Minibinder variants against the chemotaxis protein CheW

The binder covered a surface of strands and loops on the purine-binding chemotaxis protein CheW from Oxalobacteraceae, where hydrophobic side chains lay among several arginines.

Target sequence: MQVLLFQLGNDRYGIDTRHVVRVLPLLECKTVPHAPPWVAGLMNLRGEAVPVIDLRRLARSGQGGQDEHGERHDPGEPRFDTRIVLVRHVARDGRSRPLGLIVEHAREVIRLDPSGFAASAIDTPQAPYLGEVTTANGAILQLVDVDRLLGDEAAALLYPESAA

Starting binder, 91 residues: MKKYILTQEEFEDNFEIYEEYFDEIEELKKKLYKKLYKSIDVEKAEEILYKLFPEDIFFQLELAQAVYGDKDELKEVYEEYKDFLEENLKN

Computed backbone of the complex, before any changes:
Amino acid sequence: MQVLLFQLGNDRYGIDTRHVVRVLPLLECKTVPHAPPWVAGLMNLRGEAVPVIDLRRLARSGQGGQDEHGERHDPGEPRFDTRIVLVRHVARDGRSRPLGLIVEHAREVIRLDPSGFAASAIDTPQAPYLGEVTTANGAILQLVDVDRLLGDEAAALLYPESAA
Amino acid sequence: MKKYILTQEEFEDNFEIYEEYFDEIEELKKKLYKKLYKSIDVEKAEEILYKLFPEDIFFQLELAQAVYGDKDELKEVYEEYKDFLEENLKN
């Protein structure tokens, strides 16, 4: 299994590169009205409006509302290893659609043995996108299931099903 | 590791070059895919492309970083991966 490594705060995560379409620099996003604070907005990618979510803010929103900094970060501040990772998000109906993920410290792709992954011992119903865990370089690494990043309400907001 | 403060105009100029290099690489990848699918069965071609995919992701990470640098850095990252792909096209 080939995994793109990143961090959210001090915790290590990975995405299976089979979901990865592009890795982009941090781009400015147009605000989506009434969106949760973890929605960064819409980026214009070759004329297509692509939803972008801030995974650090998403992870913090599931921690009992301790977000004293619910403000958006200025997306224009350059960091050499902050990226928008464009993934294919597969809806429950099987439709594939683009989704941008803001992640921190995205610097590596590593090869991991699939047999070394185990189910998390901790149930995280507030973060259903958290998957299996393994040890890489002496530290815990947890997979992110990109298809479980959005609940039905968020998906309807970001991907209106209208005939347009 | 370089940190650059870019104006909006400078970023847009660099990002335009970034998109051009990305497009040129995608064309080389299409040629590689076409060659592989003509030469070997689909399953073997997909296996080879899966093994090449980490290099493509690493290229994209490096190219995205180079947007905050100068145009010479963008060119160096592009040329290194272009040469890698062209070497694989020779075989």
């Amino acid at each position: 299994m080939q995994v793109l490594l990143f961090q959210l705060g001090n915790d290590r995560y990975g995405i299976d590169t089979r979901h990865v379409v592009r890795v982009l620099p941090l781009l400015e996003c147009k605000t989506v009205p009434h969106a949760p604070p973890w929605v960064a907005g819409l980026m214009n990618l070759r004329g297509e409006a692509v939803p972008v979510i801030d995974l650090r803010r998403l992870a913090r929103s599931g921690q009992g509302g301790q977000d004293e900094h619910g403000e958006r970060h200025d997306p224009g501040e350059p960091r050499f290893d902050t990226r928008i990772v464009l993934v294919r998000h597969v809806a429950r109906d099987g439709r594939s659609r683009p989704l941008g993920l803001i992640v921190e410290h995205a610097r590596e792709v590593i090869r991991l043995d699939p047999s070394g992954f185990a189910a998390s011992a901790i149930d995280t119903p507030q973060a259903p996108y958290l998957g299996e865990v393994t040890t890489a370089n002496g530290a815990i690494l947890q997979l992110v299931d990109v298809d479980r990043l959005l609940g039905d309400e968020a998906a309807a907001l970001l991907y209106p099903e209208s005939a347009a | 590791m370089k940190k650059y403060i870019l104006t909006q105009e400078e970023f847009e100029d660099n990002f335009e070059i970034y998109e051009e290099y990305f497009d040129e690489i995608e064309e080389l990848k299409k040629k590689l895919y076409k060659k592989l699918y003509k030469s070997i069965d689909v399953e073997k071609a997909e296996e080879i492309l899966y093994k090449l995919f980490p290099e493509d992701i690493f290229f994209q990470l490096e190219l995205a970083q180079a947007v905050y640098g100068d145009k010479d850095e963008l060119k160096e990252v592009y040329e290194e991966y272009k040469d890698f792909l062209e070497e694989n096209l020779k075989n």

At the start, the binder's first helix lay against the target's R22 to L27 and R46, while its second reached V23, F80, R83, V109 and their neighbours. All structures and binding effects here were inferred by computation, not observed. Each variant was built on the best design so far, called the reference, and compared with it. Replacement positions always refer to the binder.

1. Q to K at position 65 replaced a glutamine resting on the target's F80. The variant was predicted to bind better and became the reference. Lysine kept that contact, and the binder's F11 and P54 gained packing on the target's P25 and V109, though these small changes did not clearly explain the gain.

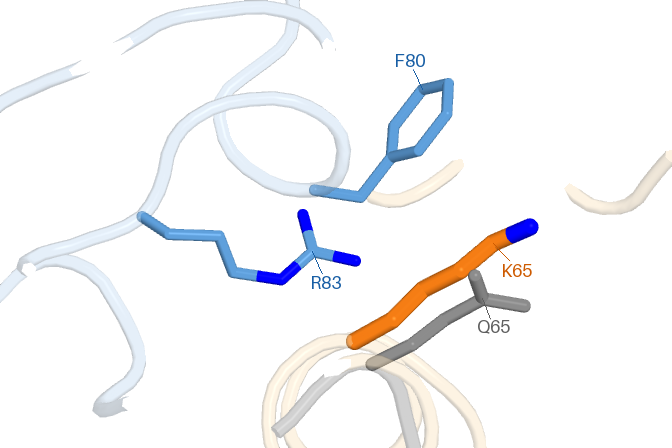
Q to K at position 65 near the target's F80 and R83, with the old side chain gray, the new one orange and target residues blue. The close-ups each come from a single predicted structure, whose polar contacts are dashed; a bond that most other predictions lack is treated as absent in the text.

2. M to F at position 1, F to K at 11 and P to D at 54 came together. M1 had no steady contact, F11 touched the target's P25 and L27, and P54 its Q2 and V109. Predicted binding trailed the reference by far. D54 formed a salt bridge with the target's R111, but F1 and K11 held no contact. Lost hydrophobic packing may have outweighed the new charge pair.

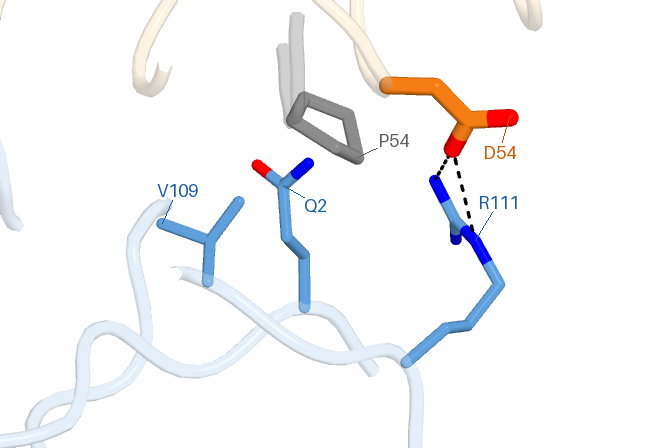
P to D at position 54, with the target's Q2, V109 and R111.

3. This variant combined Q to F at position 8, F to L at 22 and L to M at 61. Q8 grazed the target's E28, F22 lay on its R22, and L61 touched its V23, R83, A106 and R107. The set was predicted to reduce affinity sharply. F8 found no partner, while L22 and M61 largely preserved the old contacts, leaving no clear cause.

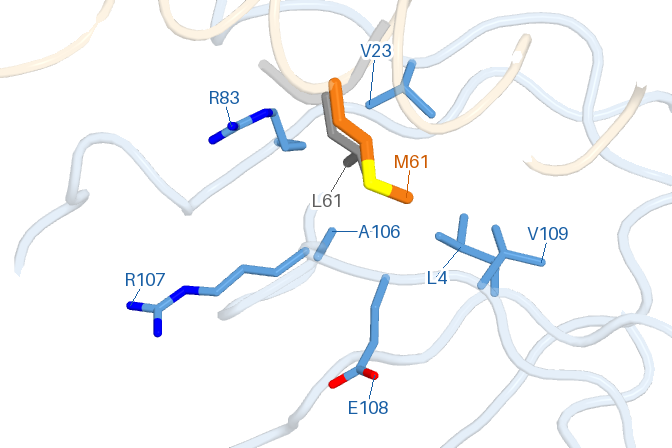
L to M at position 61, with target residues including V23, R83 and R107.

4. F to Y at position 22, Q to N at 60 and K to A at 65 altered residues touching the target's R22, V23 and F80, respectively. In the prediction, the binder ranked far below the reference. Its pose shifted, N60 kept a hydrogen bond to the backbone of the target's V23 but lost the packing, and A65 hardly reached F80. The shorter side chains may have loosened the fit.

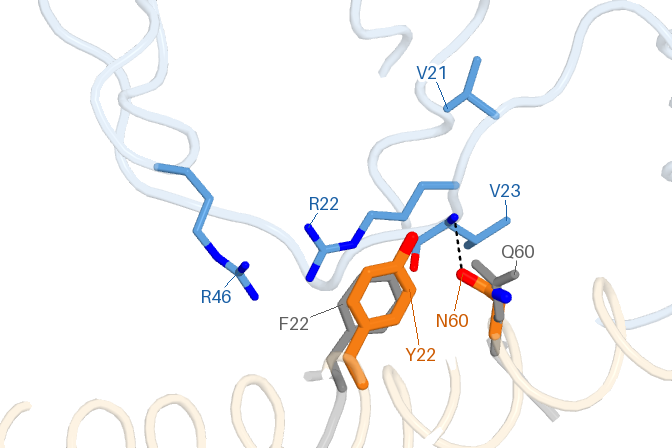
Q to N at position 60 and F to Y at 22, with the target's R22, V23 and R46.

5. I to V at position 5 trimmed a loop residue with no steady target contact. Predicted binding worsened. Valine made no contact either, so the interface offered no explanation.

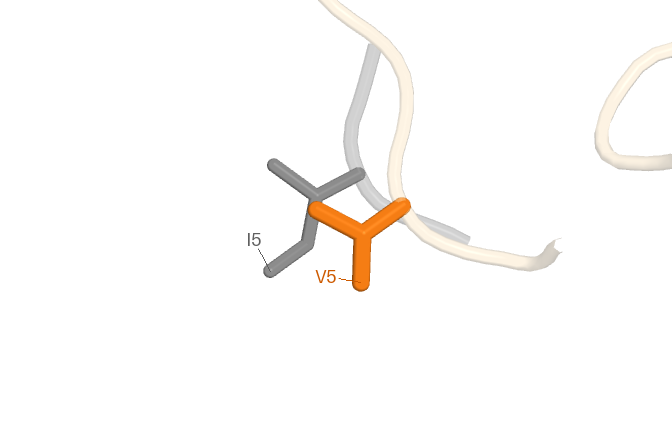
I to V at position 5, with no target residue close enough to draw.

6. Y to R at position 68 replaced a ring that lay against the target's P25, R79 and F80 and hydrogen-bonded to its L26 backbone. The binder ended up binding far worse in the prediction. Arginine kept none of these contacts, probably because it lacked the aromatic ring and brought positive charge near the target's R79.

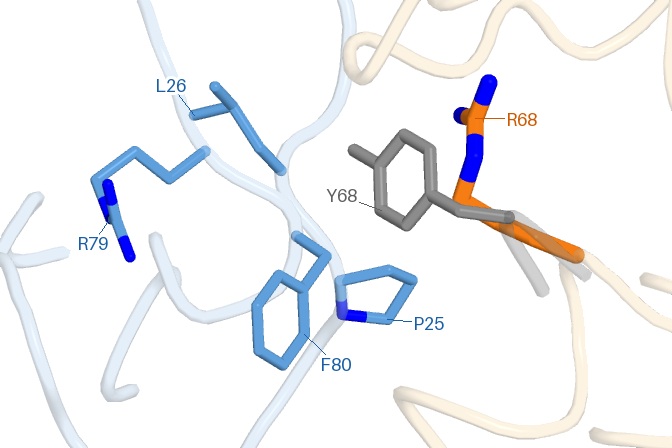
Y to R at position 68, with the target's P25, L26, R79 and F80.

7. F to H at position 11 changed the ring covering the target's P25 and L27. The variant was predicted to bind less well. Histidine made no steady contact, suggesting that a smaller, more polar ring suited this hydrophobic patch poorly.

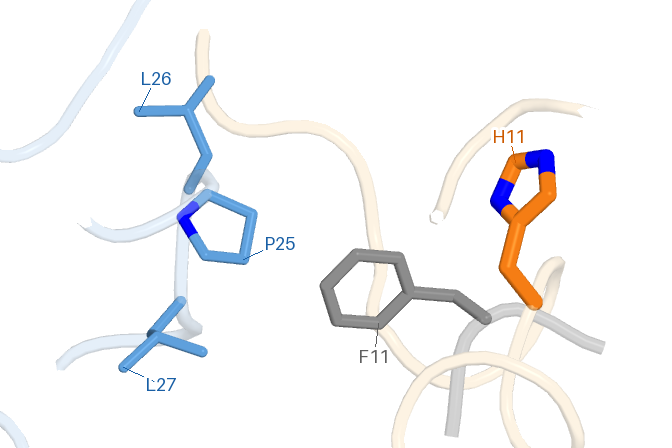
F to H at position 11, with the target's P25, L26 and L27.

8. E to V at position 19, F to Q at 22 and L to I at 61 were combined. E19 formed salt bridges with the target's R22 and R46, F22 lay on R22, and L61 sat among its V23, R83, A106 and R107. Modelled binding fell behind the reference. V19 and Q22 only brushed the target, and I61 retained just V23 and R107. Any of these losses could have contributed.

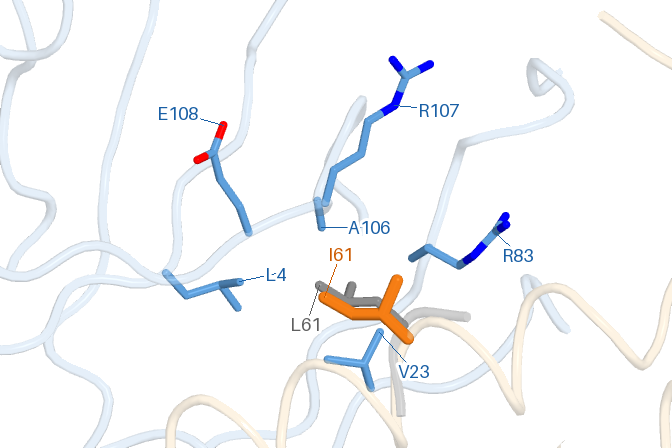
L to I at position 61, with target residues including V23, A106 and R107.

9. This variant carried F to M at position 11, L to F at 61 and K to N at 65. The old residues touched the target's P25 and L27, its patch around V23, and its F80, respectively. The set was predicted to be affinity-reducing. F61 additionally reached the target's D81 and H105, and N65 hydrogen-bonded to its R83. M11 lost contact, as lysine and histidine had, making it a plausible but unisolated cause.

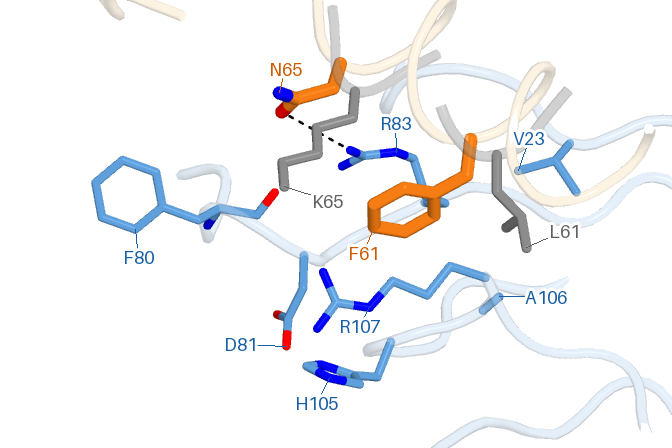
L to F at position 61 and K to N at 65, with target residues including V23, F80 and R83.

10. D to T at position 23 replaced an aspartate paired with the target's R46. The binder was computed to rank far below the reference. Neutral threonine made no steady contact, which suggested that the salt bridge was an important anchor.

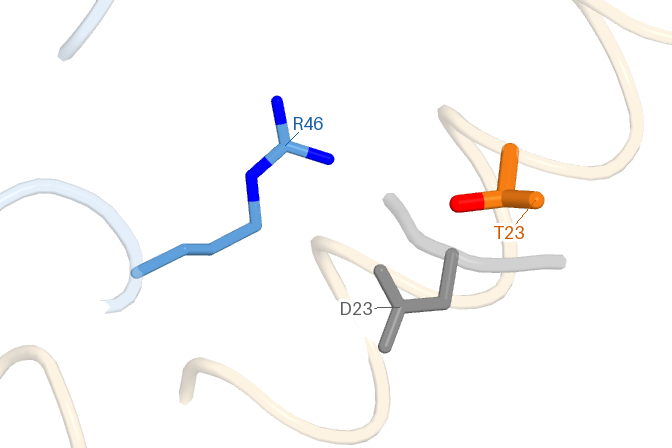
D to T at position 23, with the target's R46.

11. L to V at position 61 shortened the side chain touching the target's V23, R83, A106 and R107. Predicted binding worsened greatly. Only the R107 contact survived, so valine was probably too short to fill the site.

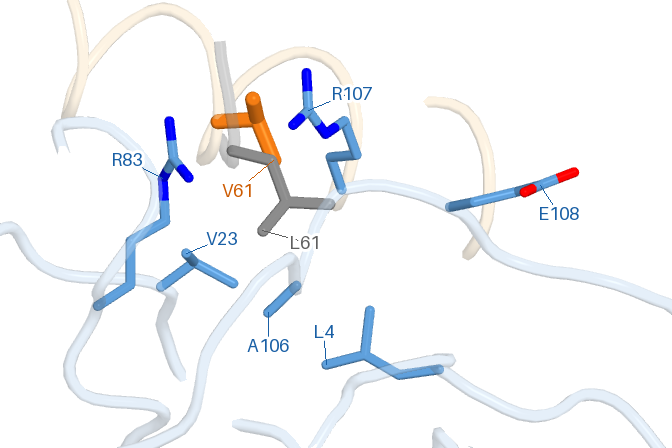
L to V at position 61, with target residues including V23, R83, A106 and R107.

12. K to D at position 65 reversed the charge of a residue lying on the target's F80. The binder was expected to bind about as well as before, and lysine was kept. Aspartate traded that packing for a salt bridge with the target's R83, perhaps an even exchange.

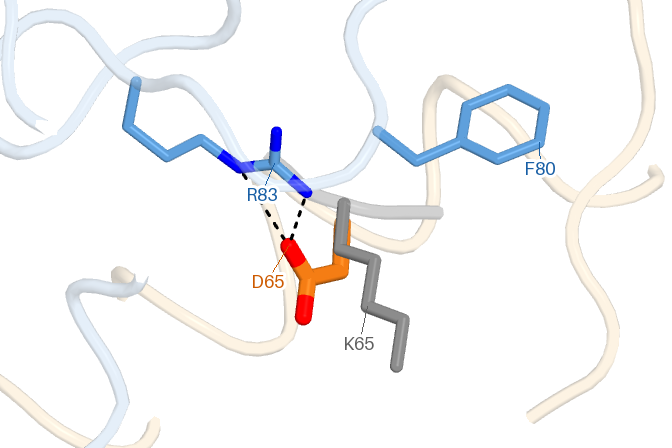
K to D at position 65, with the target's F80 and R83.

13. Q to F at position 60 replaced a glutamine that touched the target's V23 and hydrogen-bonded to its backbone. The variant was predicted to bind far worse. Phenylalanine lay against the target's R22 and V23 but could not form that bond, and the extra packing apparently did not compensate.

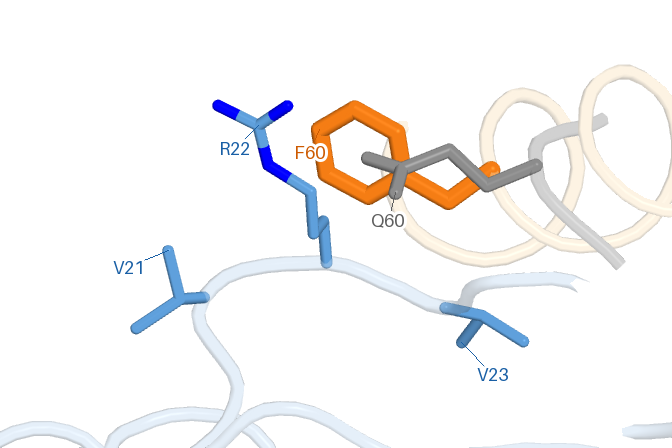
Q to F at position 60, with the target's V21, R22 and V23.

14. Y to L at position 4, F to Y at 53 and Y to F at 81 came together. Y4 touched the target's F80, F53 grazed its Q2 and T17, and Y81 had no steady contact. Predicted binding surpassed the reference, and all three replacements were carried forward. In a shifted pose, L4 met the target's P78, R79 and F80, Y53 met its T17 and R18, and F81 still had no partner. The binder's I5 now lay along the target's L26 to E28, although its F15 lost contacts. Closer engagement of the binder's N-terminal loop may have helped, but no single replacement could be credited.

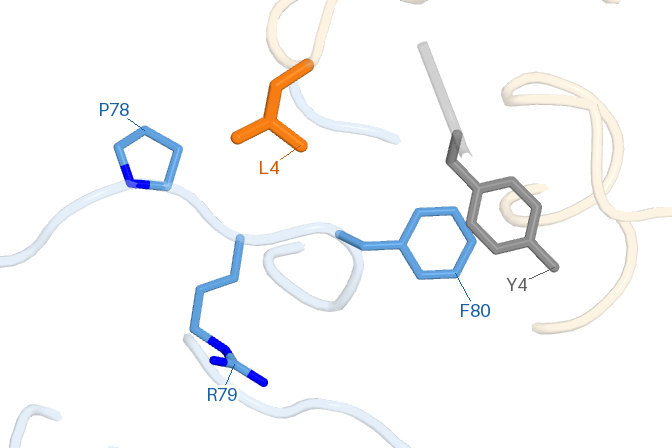
Y to L at position 4, with the old binder laid onto the new pose, beside the target's P78, R79 and F80.

15. L to N at position 6 changed a residue that touched the target's P25 and formed backbone-to-backbone hydrogen bonds with its L26 and E28. The replacement was predicted to lower affinity. Asparagine held no contact, the pose shifted, and the binder's L4 and I5 lost packing too. Leucine had probably held the loop in place for backbone pairing.

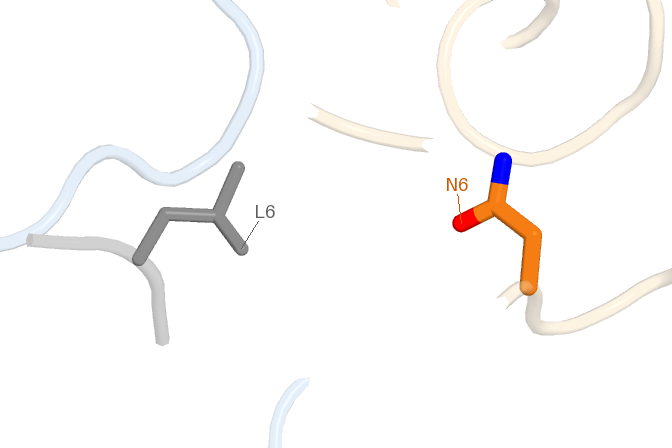
L to N at position 6, with the old binder laid onto the new pose and no target residue close enough to draw.

16. I to V at position 5 was tried again, with isoleucine now against the target's L26, L27 and E28. In the prediction, the binder ranked alongside the reference, which stayed unchanged. Valine kept all three contacts and added the target's P78, so in this pose the smaller side chain seemed sufficient.

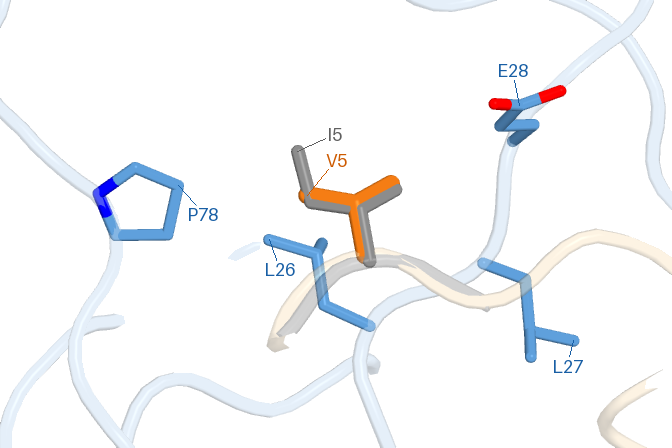
I to V at position 5, with the target's L26, L27, E28 and P78.

17. A to L at position 64 enlarged a residue touching the target's R83. Modelled binding worsened markedly. Leucine also reached the target's L24 and P25, but the binder's F22, F58 and V67 each lost a contact. The added bulk may have wedged the surfaces apart.

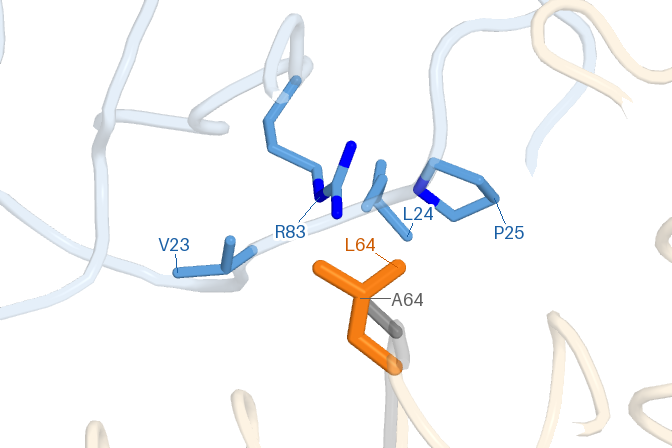
A to L at position 64, with the target's V23, L24, P25 and R83.

18. F to I at position 58 replaced a ring resting on the target's V109. The binder ended up with far weaker predicted binding. Isoleucine still touched V109, but the pose shifted and the binder's L4 and I5 lost contacts. The ring may have supported the pose indirectly.

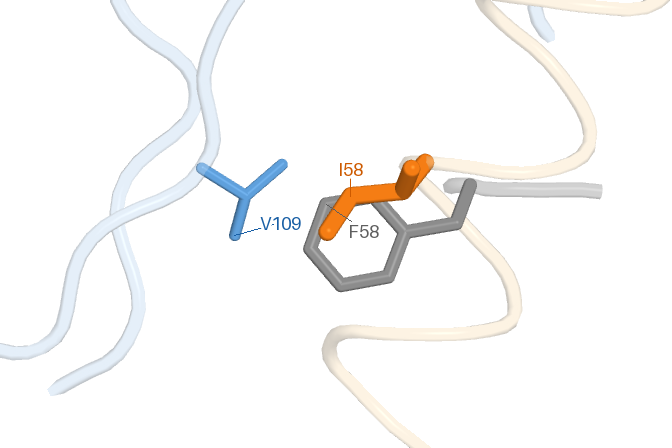
F to I at position 58, with the target's V109.

The best design was variant 14, carrying L4, Y53, K65 and F81. It was predicted to bind far better than the starting design, with a confidently modelled interface.

Final binder: MKKLILTQEEFEDNFEIYEEYFDEIEELKKKLYKKLYKSIDVEKAEEILYKLYPEDIFFQLELAKAVYGDKDELKEVYEEFKDFLEENLKN

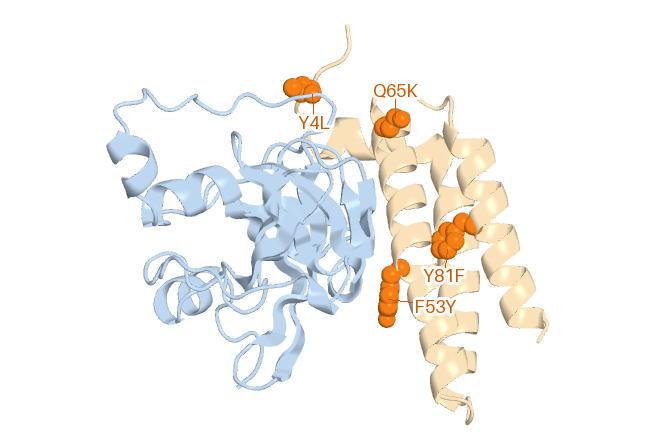
The final complex, with the target pale blue, the binder pale orange and side chains that differ from the start as orange spheres.

Overall, the predictions favored hydrophobic cover for the target's P25 to L27 and F80, supplied by the binder's L4, L6, F11 and Y68, with isoleucine or valine at position 5 in the final pose. They also favored an acid at position 23 facing the target's R46, glutamine at 60 and leucine at 61 near its V23 and R107, a small residue at 64, and phenylalanine at 58 over its V109. Position 65 accepted either lysine or aspartate, though it was tested only before the pose changed, as were positions 11, 23, 60, 61 and 68. The changes to avoid were polar or charged side chains at 6, 11 and 68 in place of the originals, loss of the charge at 23, shortening at 61, and added bulk at 60 or 64, even where it brought more contacts.